Substitutions in a minibinder against a Eubacteriales methylated-DNA--protein-cysteine methyltransferase

The binder covers a surface of methylated-DNA--protein-cysteine methyltransferase, from Eubacteriales, formed by a strand and its adjoining loop, with helices alongside. Hydrophobic side chains and exposed backbone lie there between charged residues. All structures and binding effects described here are computed, and none is measured.

Target sequence: MAFFIFSWYAIKKEGYGMFRAEYCSPLGMLTLASDGKALWGLWIKGQKYFGASLSVADFPLKDCGVFQEAFLWLDAYFAGKRPECAHLPLHLSGTDFQQAVWRILCEIPYGQTRTYGTIAKALVESALYKRMSPQAVGAAIGRNPIGIIVPCHRVIGLGGNVTGYAAGVEKKLFLLRHEGVDCSSLFLPKWID

Starting design, a 63-residue minibinder: SVVERYAELYLKNLKKMGDSEAERFLRHMLKRYGRRRLRKFIAYMRKKGYRKYAEIALKILKE

The predicted pose of the binder on its target:
């Protein structure tokens, strides 16, 4: 009884038991959030939906094992290695639909891309949904709480259209080029974020 | 190293920051990459004509 009340109150009210950390990257400062058990967030400074619905600025700067694992993952990634997100304990806070989309993203191999339509088809084929629009998939992808590690940057538009990245198309192109994706056939929309 | 590979992007990021944010970023670079690599980055910034950030990083190294 007391343990349950203490845990619930601490998590709900002030982000008690939540920590944040910062990581300097080629994309700028990254902010990470964790409850000590799983990684809840990774955001690029200035991105859309920074912090999701969490009051991340109120979380204490405090080290934890999850952050150390995430730092090693990020070190390996930016050094040109191919770490897998399955090696990290992730907490994907979102609707059932969002979580289904984000789990499909985690299956896209390093250096490969998928289209929004392909992901929409996968959701229908899994019998979770009778119909699915690429636009609905795109909205869920834009809300990805764990950037880079959950690889939303690997999703592109039909015909190679590079659109829709919470941190902007320039950073999306950086990540794709870093992974060795052939960007010569990719193009930017005329109105880009 | 990552710092050498992406030195231009690190400097581009610093140029968008205010002084206190830039200092915090440089402190993170010291913690992550160590003194030797930060010294190399300082030399790079001086070569590119950005002495303010190089002086901030030098102050951090002297602490």
């Amino acid at each position: 009884m007391a343990f349950f009340i203490f845990s619930w109150y601490a998590i709900k009210k002030e982000g008690y038991g939540m920590f944040r950390a910062e990581y300097c990257s080629p994309l700028g400062m990254l902010t990470l959030a964790s409850d000590g058990k799983a990684l809840w967030g990774l955001w690029i400074k200035g991105q859309k939906y920074f912090g999701a619905s969490l009051s991340v600025a109120d979380f204490p700067l405090k080290d934890c094992g999850v952050f150390q694992e995430a730092f090693l993952w990020l070190d390996a990634y930016f050094a040109g290695k191919r770490p897998e997100c399955a090696h990290l304990p992730l907490h994907l806070s979102g609707t059932d639909f969002q979580q289904a989309v984000w789990r499909i993203l985690c299956e896209i191999p390093y250096g490969q891309t998928r289209t929004y339509g392909t992901i929409a088809k996968a959701l229908v084929e899994s019998a979770l949904y009778k119909r699915m629009s690429p636009q609905a998939v795109g909205a869920a992808i834009g809300r990805n709480p764990i950037g880079i590690i959950v690889p939303c940057h690997r999703v592109i538009g039909l015909g190679g259209n590079v659109t829709g990245y919470a941190a902007g198309v320039e950073k999306k192109l950086f990540l794709l080029r870093h992974e060795g994706v052939d960007c010569s056939s990719l193009f930017l929309p005329k109105w880009i974020d | 190293s990552v710092v050498e590979r992406y030195a231009e992007l690190y400097l581009k990021n610093l140029k968008k920051m205010g002084d206190s944010e830039a200092e915090r970023f440089l402190r993170h670079m010291l913690k992550r990459y160590g003194r030797r690599r930060l010294r190399k980055f300082i030399a790079y910034m001086r070569k590119k004509g950005y002495r303010k950030y190089a002086e901030i990083a030098l102050k951090i190294l002297k602490e």

The binder's first helix lies against target Pro26, Phe78, Ala79, Phe174 and His178. Its second helix covers the target's strand and loop from Glu22 to Met29. Each candidate is made from the running best and compared with it.

1. With Val2Arg, predicted affinity falls sharply. Val2, at the start of the binder's first helix, packs against target Phe78 and Ala79. With a long, charged side chain at this hydrophobic spot, the candidate cannot be placed reliably on the target.

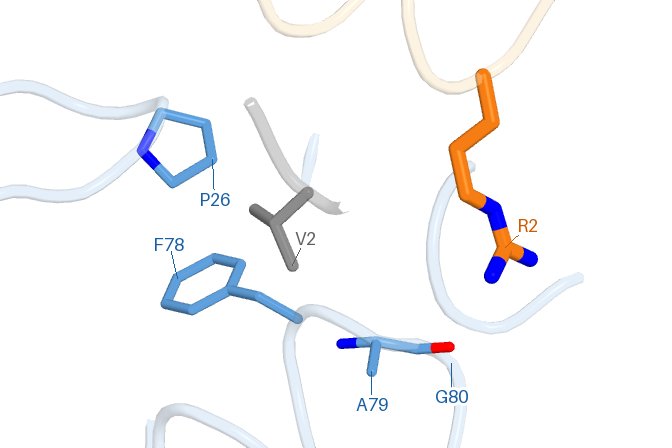
Val2Arg overlaid on the earlier pose near target Pro26, Phe78 and Ala79, with the old side chain gray, the new one orange and target residues blue. Dashes in these pictures mark polar contacts in a single prediction; the text goes by what most predictions agree on, which may be fewer bonds.

2. Asn13Met makes the modelled interaction much weaker. Binder Asn13, in the first helix, hydrogen-bonds to the backbone of target Pro26 and touches target Gly28. Methionine cannot donate that bond, which may explain why no dependable binding arrangement emerges.

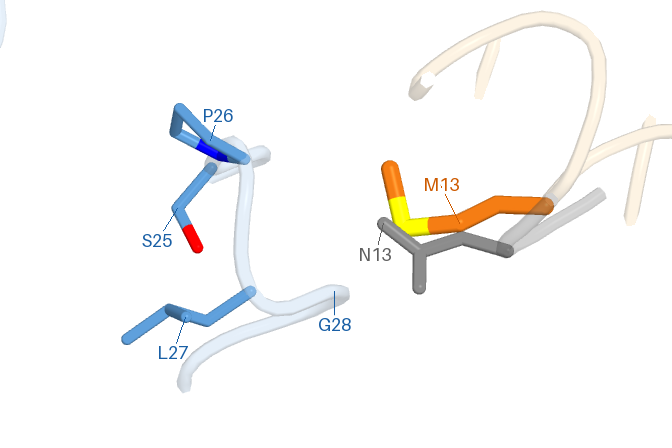
Asn13Met beside the target loop from Ser25 to Gly28.

3. Phe25Tyr raises predicted affinity. The ring, on the binder's second helix, still packs against target Cys24, Gly28 and Met29, while the added hydroxyl bonds to the backbone of target Ser25. Binder Tyr10 also gains contact with target Cys24. The hydroxyl appears to anchor an already well-fitted ring, and this candidate becomes the running best.

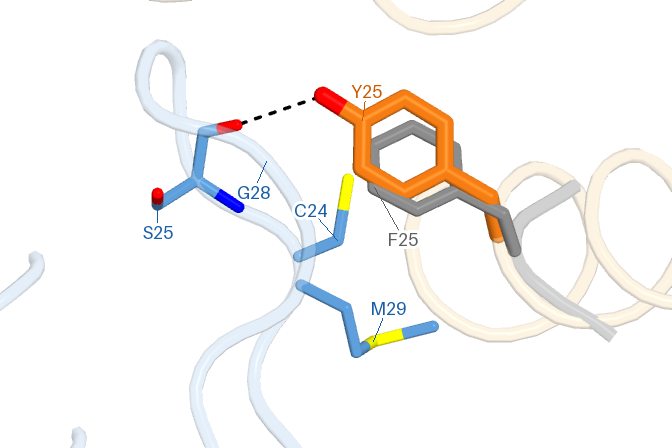
Phe25Tyr with target Cys24, Ser25, Gly28 and Met29.

4. When Leu9Trp and Tyr25Arg are combined, predicted affinity is far lower. The pair enlarges the binder side chain resting on target Pro26 and Phe174 and removes the ring anchored to the target loop. The pose becomes uncertain, and either substitution could be responsible.

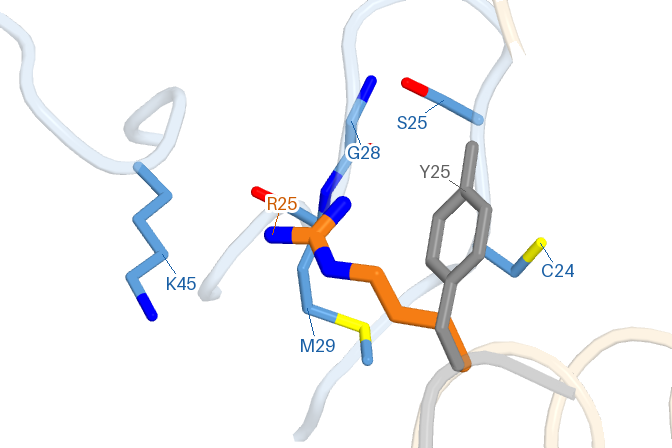
Tyr25Arg overlaid on the earlier pose near target Cys24, Ser25, Gly28 and Met29.

5. Val2Arg, now on the Tyr25 design, again lowers predicted affinity greatly. Arginine keeps valine's contacts with target Phe78 and Ala79, but binder Tyr6 stops packing on target His178. The longer side chain may disturb how the first helix sits.

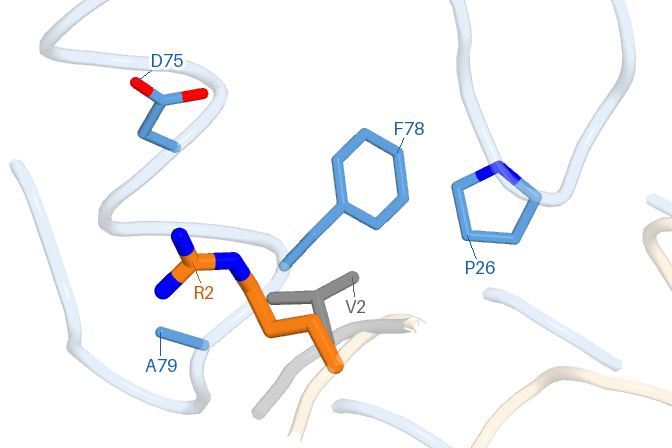
Val2Arg with target Pro26, Asp75, Phe78 and Ala79.

6. Met29Arg leaves the modelled interaction much weaker. Binder Met29, in the second helix, packs on target Cys24, and the candidate has no well-defined pose. A charged group is probably hard to accommodate against this largely nonpolar partner.

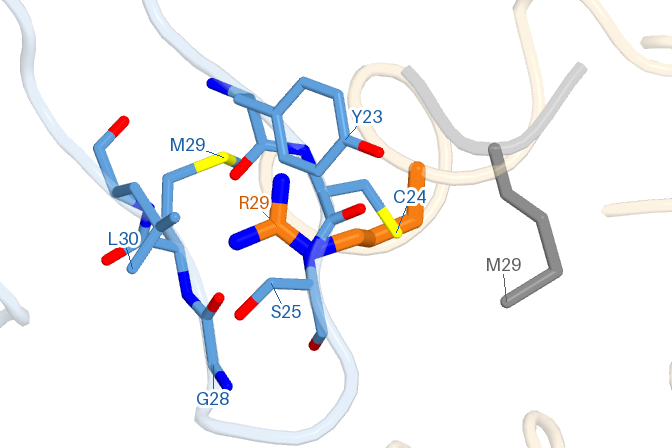
Met29Arg overlaid on the earlier pose near target Tyr23, Cys24 and Ser25.

7. Arg5Leu together with Met29Tyr brings a steep fall in predicted affinity. Binder Arg5 only grazes target Phe78, Ala79, Gly80 and His178, while binder Met29 rests on target Cys24. The candidate cannot be positioned with confidence, and the effects of the lost charge and the bulkier ring cannot be separated.

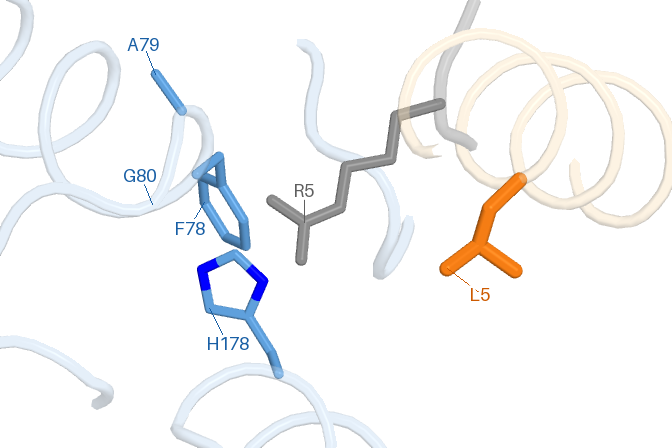
Arg5Leu overlaid on the earlier pose near target Phe78, Ala79, Gly80 and His178.

8. For Tyr6Leu with Tyr25Phe, predicted affinity is much lower. The binder loses the hydroxyls that bond to target His178 and to the backbone of target Ser25, and its placement becomes unreliable. Candidate 3 suggests that reverting position 25 costs something, but the share due to leucine is unknown.

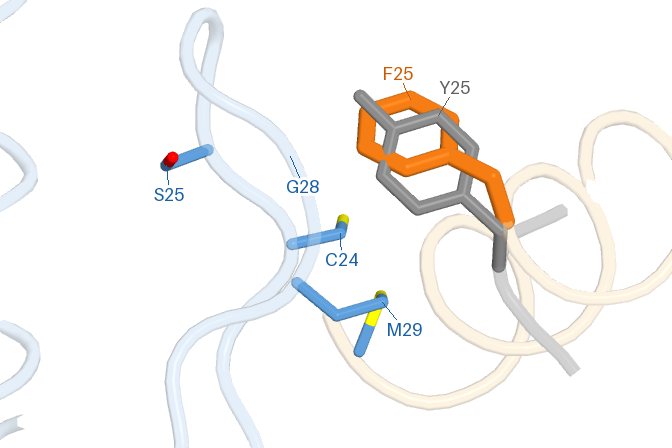
Tyr25Phe with target Cys24, Ser25, Gly28 and Met29.

9. The modelled interaction gets far weaker with Tyr6Phe and Lys12Leu. Binder Phe6 still packs on target Pro26 and Phe174 but loses both packing and the hydrogen bond with target His178. Binder Lys12 only brushes target Glu170, and leucine there makes no lasting contact. Either loss of polarity may contribute.

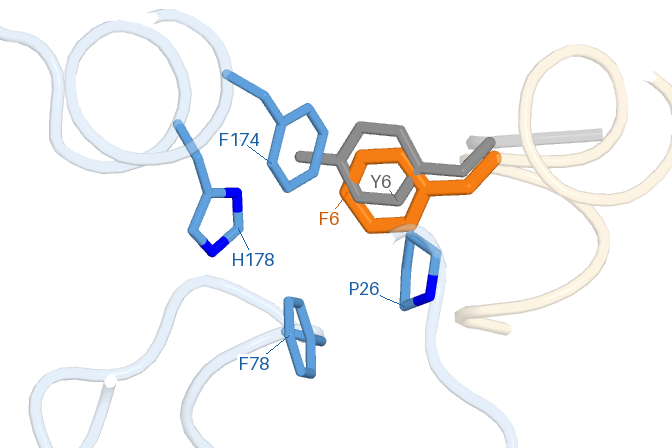
Tyr6Phe with target Pro26, Phe78, Phe174 and His178.

10. Arg5Glu causes predicted affinity to fall sharply. Binder Arg5 lightly touches the target around Ala79, and glutamate holds no contact. So small a change in contacts does not explain the result, although a negative charge may be unwelcome near the end of the target helix.

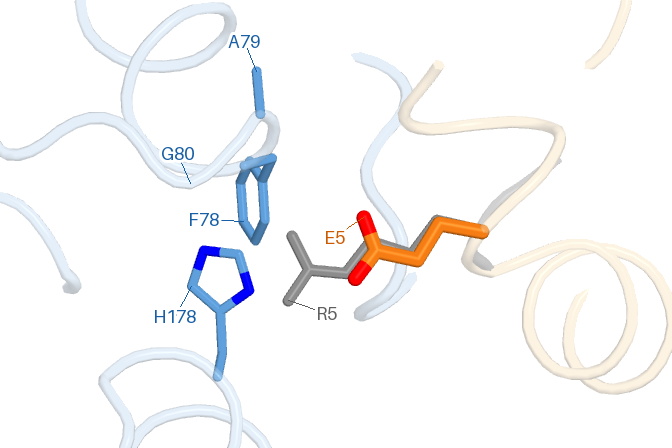
Arg5Glu near target Phe78, Ala79, Gly80 and His178.

11. With His28Val, predicted affinity is higher. Valine, in the binder's second helix, keeps histidine's packing on target Glu22, Cys24 and Met29 and adds Tyr23. Binder Tyr33 gains hydrogen bonds to target Tyr23 and the Cys24 backbone, and binder Val2 reaches target Pro26, though binder Glu21 stops packing on target Lys45. The compact side chain may let the helix settle against the strand. This candidate is the new running best.

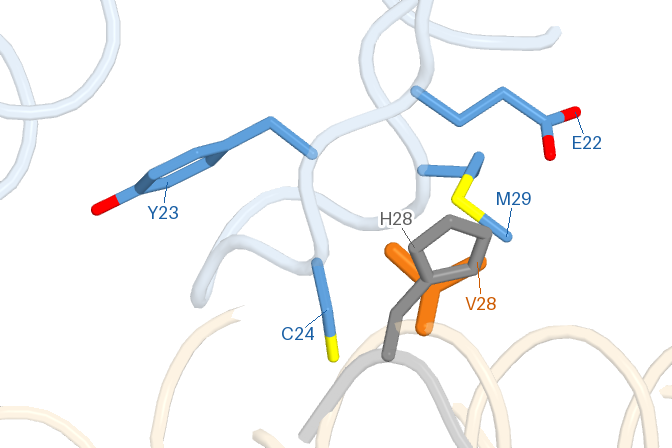
His28Val with target Glu22, Tyr23, Cys24 and Met29.

12. Glu21Tyr makes predicted affinity much lower. Binder Glu21, in the second helix, now scarcely meets target Lys45, whereas tyrosine packs against it. The added contact does not account for the loss, which may reflect removal of a charge complementary to the lysine.

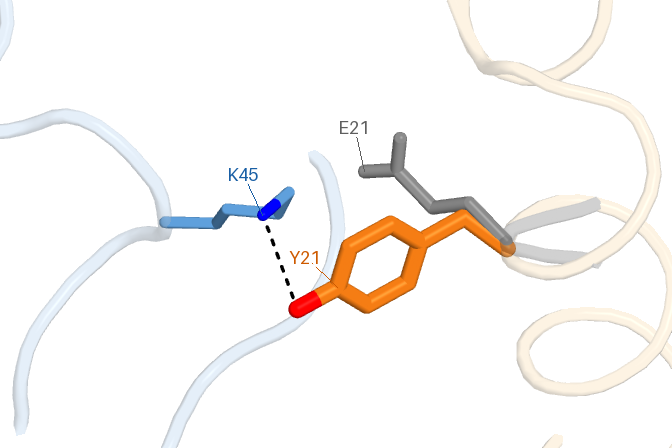
Glu21Tyr beside target Lys45.

13. Tyr6Asn makes the modelled interaction stronger. Asparagine keeps contact with target Pro26, gives up Phe174 and His178, and hydrogen-bonds to the backbone of target Phe78. Binder Val2, Arg5 and Glu21 gain packing on target Asp75, Ala79 and Lys45, respectively, while binder Tyr33 loses its bond to the target Cys24 backbone. A short amide seems to seat the first helix better than the ring does, and the candidate takes over as the running best.

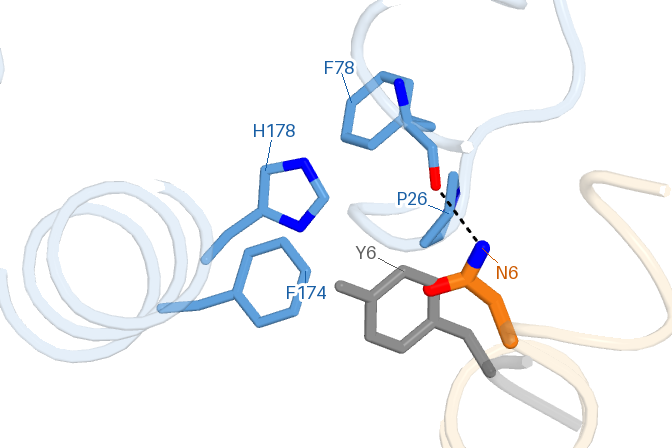
Tyr6Asn with target Pro26, Phe78, Phe174 and His178.

14. On the Asn6 design, Val2Arg produces a large fall in predicted affinity. Valine packs on target Pro26, Asp75 and Phe78, but arginine only skims Ala79. Binder Arg5 loses its packing and backbone bond with target Ala79, and binder Asn6 leaves target Pro26, suggesting that this end of the helix is displaced.

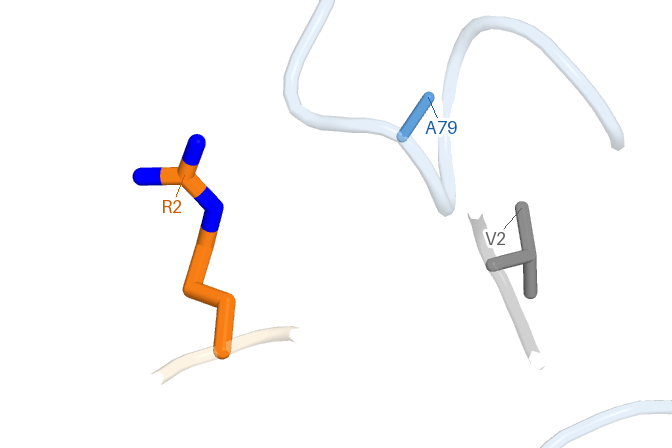
Val2Arg near target Ala79, with the old binder overlaid on the new pose.

15. Predicted affinity is also far lower with Val2Trp. Tryptophan packs on target Pro26, Phe78 and Ala79, but binder Asn6 and Tyr10 lose their bonds to the target backbone at Phe78 and Cys24, and binder Arg5 stops packing on target Ala79. Since both arginine and tryptophan fare badly here, size is the likely common problem.

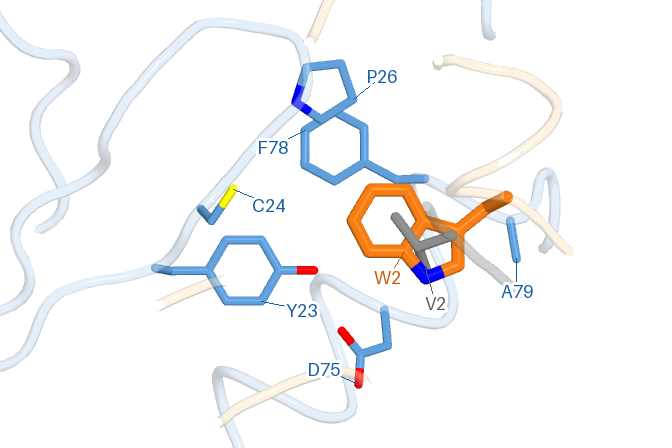
Val2Trp with target Pro26, Asp75, Phe78 and Ala79.

16. With Arg32Gln, the modelled interaction gets much weaker. Arg32, in the binder's second helix, packs on target Tyr23 and Phe71 and forms a salt bridge with Asp75. Glutamine keeps Tyr23 and adds packing and a backbone bond at target Cys24, but loses Phe71 and the salt bridge. Binder Tyr10 and Tyr33 also lose hydrogen bonds, while binder Asn13 gains one. Positive charge and reach both appear useful here.

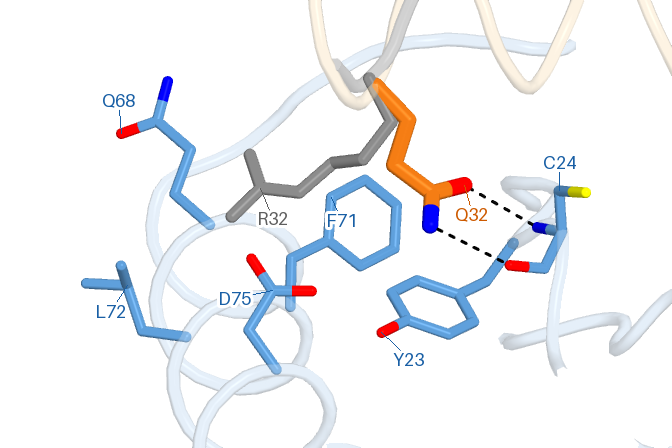
Arg32Gln with target Tyr23, Cys24, Phe71 and Asp75.

17. Asn6Glu lowers predicted affinity markedly. Glutamate cannot donate a hydrogen bond as the amide presumably does to the target Phe78 backbone, and it makes no persistent contact. Binder Val2 loses target Asp75, and binder Arg5 loses target Ala79. New backbone bonds from binder Asn13 and Tyr33 evidently do not compensate.

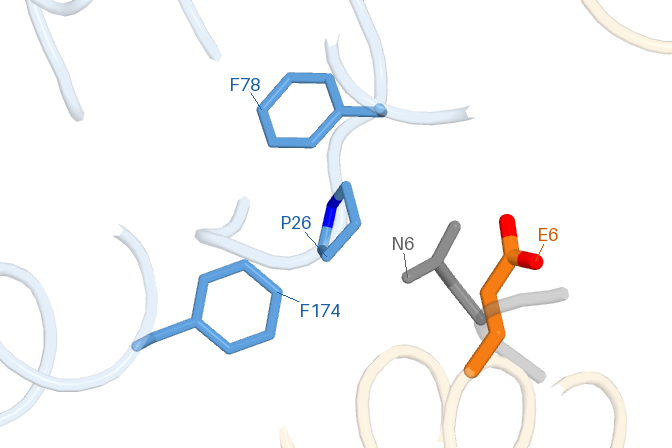
Asn6Glu near target Pro26, Phe78 and Phe174.

18. With Leu9His and Tyr33Lys together, predicted affinity rises. Binder His9 packs on target Pro26 and Phe174, as leucine does. Binder Lys33 keeps the bond to target Tyr23, adds one to the Cys24 backbone, and replaces a hydrogen bond to Asp75 with a salt bridge. Binder Arg32 gains a salt bridge to target Asp63 and a bond to the Glu22 backbone, while binder Val2 and Arg5 lose contacts with target Asp75 and Ala79. Better charge pairing is a plausible cause, but neither substitution is tested alone. Both enter the running best.

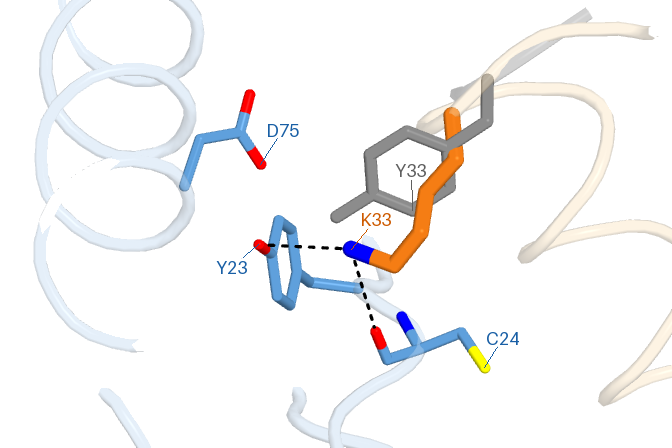
Tyr33Lys with target Tyr23, Cys24 and Asp75.

Candidate 18 is the best design overall. It carries Tyr6Asn, Leu9His, Phe25Tyr, His28Val and Tyr33Lys, its interface is modelled with confidence, and its predicted affinity is far higher than that of the starting design.

Final sequence: SVVERNAEHYLKNLKKMGDSEAERYLRVMLKRKGRRRLRKFIAYMRKKGYRKYAEIALKILKE

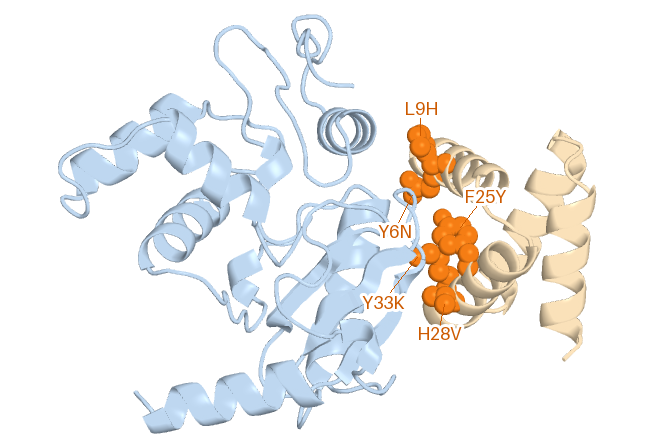
The final complex, with the target pale blue, the binder pale orange and side chains that differ from the start shown as orange spheres.

The predictions favor a binder that fits closely around target Cys24 and Pro26 and hydrogen-bonds to exposed backbone. On the binder's first helix, this means a small hydrophobic residue at position 2 and asparagines at 6 and 13, bonding to the target backbone at Phe78 and Pro26. Binder His9 and Tyr10 complete the packing around target Pro26. On the second helix, the favored residues are tyrosine at 25 for its ring and hydroxyl, compact valine at 28, and methionine at 29.

Around this core, the predictions favor complementary charges: binder Arg32 and Lys33 toward target Asp63 and Asp75, and binder Glu21 toward target Lys45. They disfavor large side chains at binder position 2, glutamate at 5 or 6, arginine at 29, and loss of the amide at 13 or the charges at 21 and 32.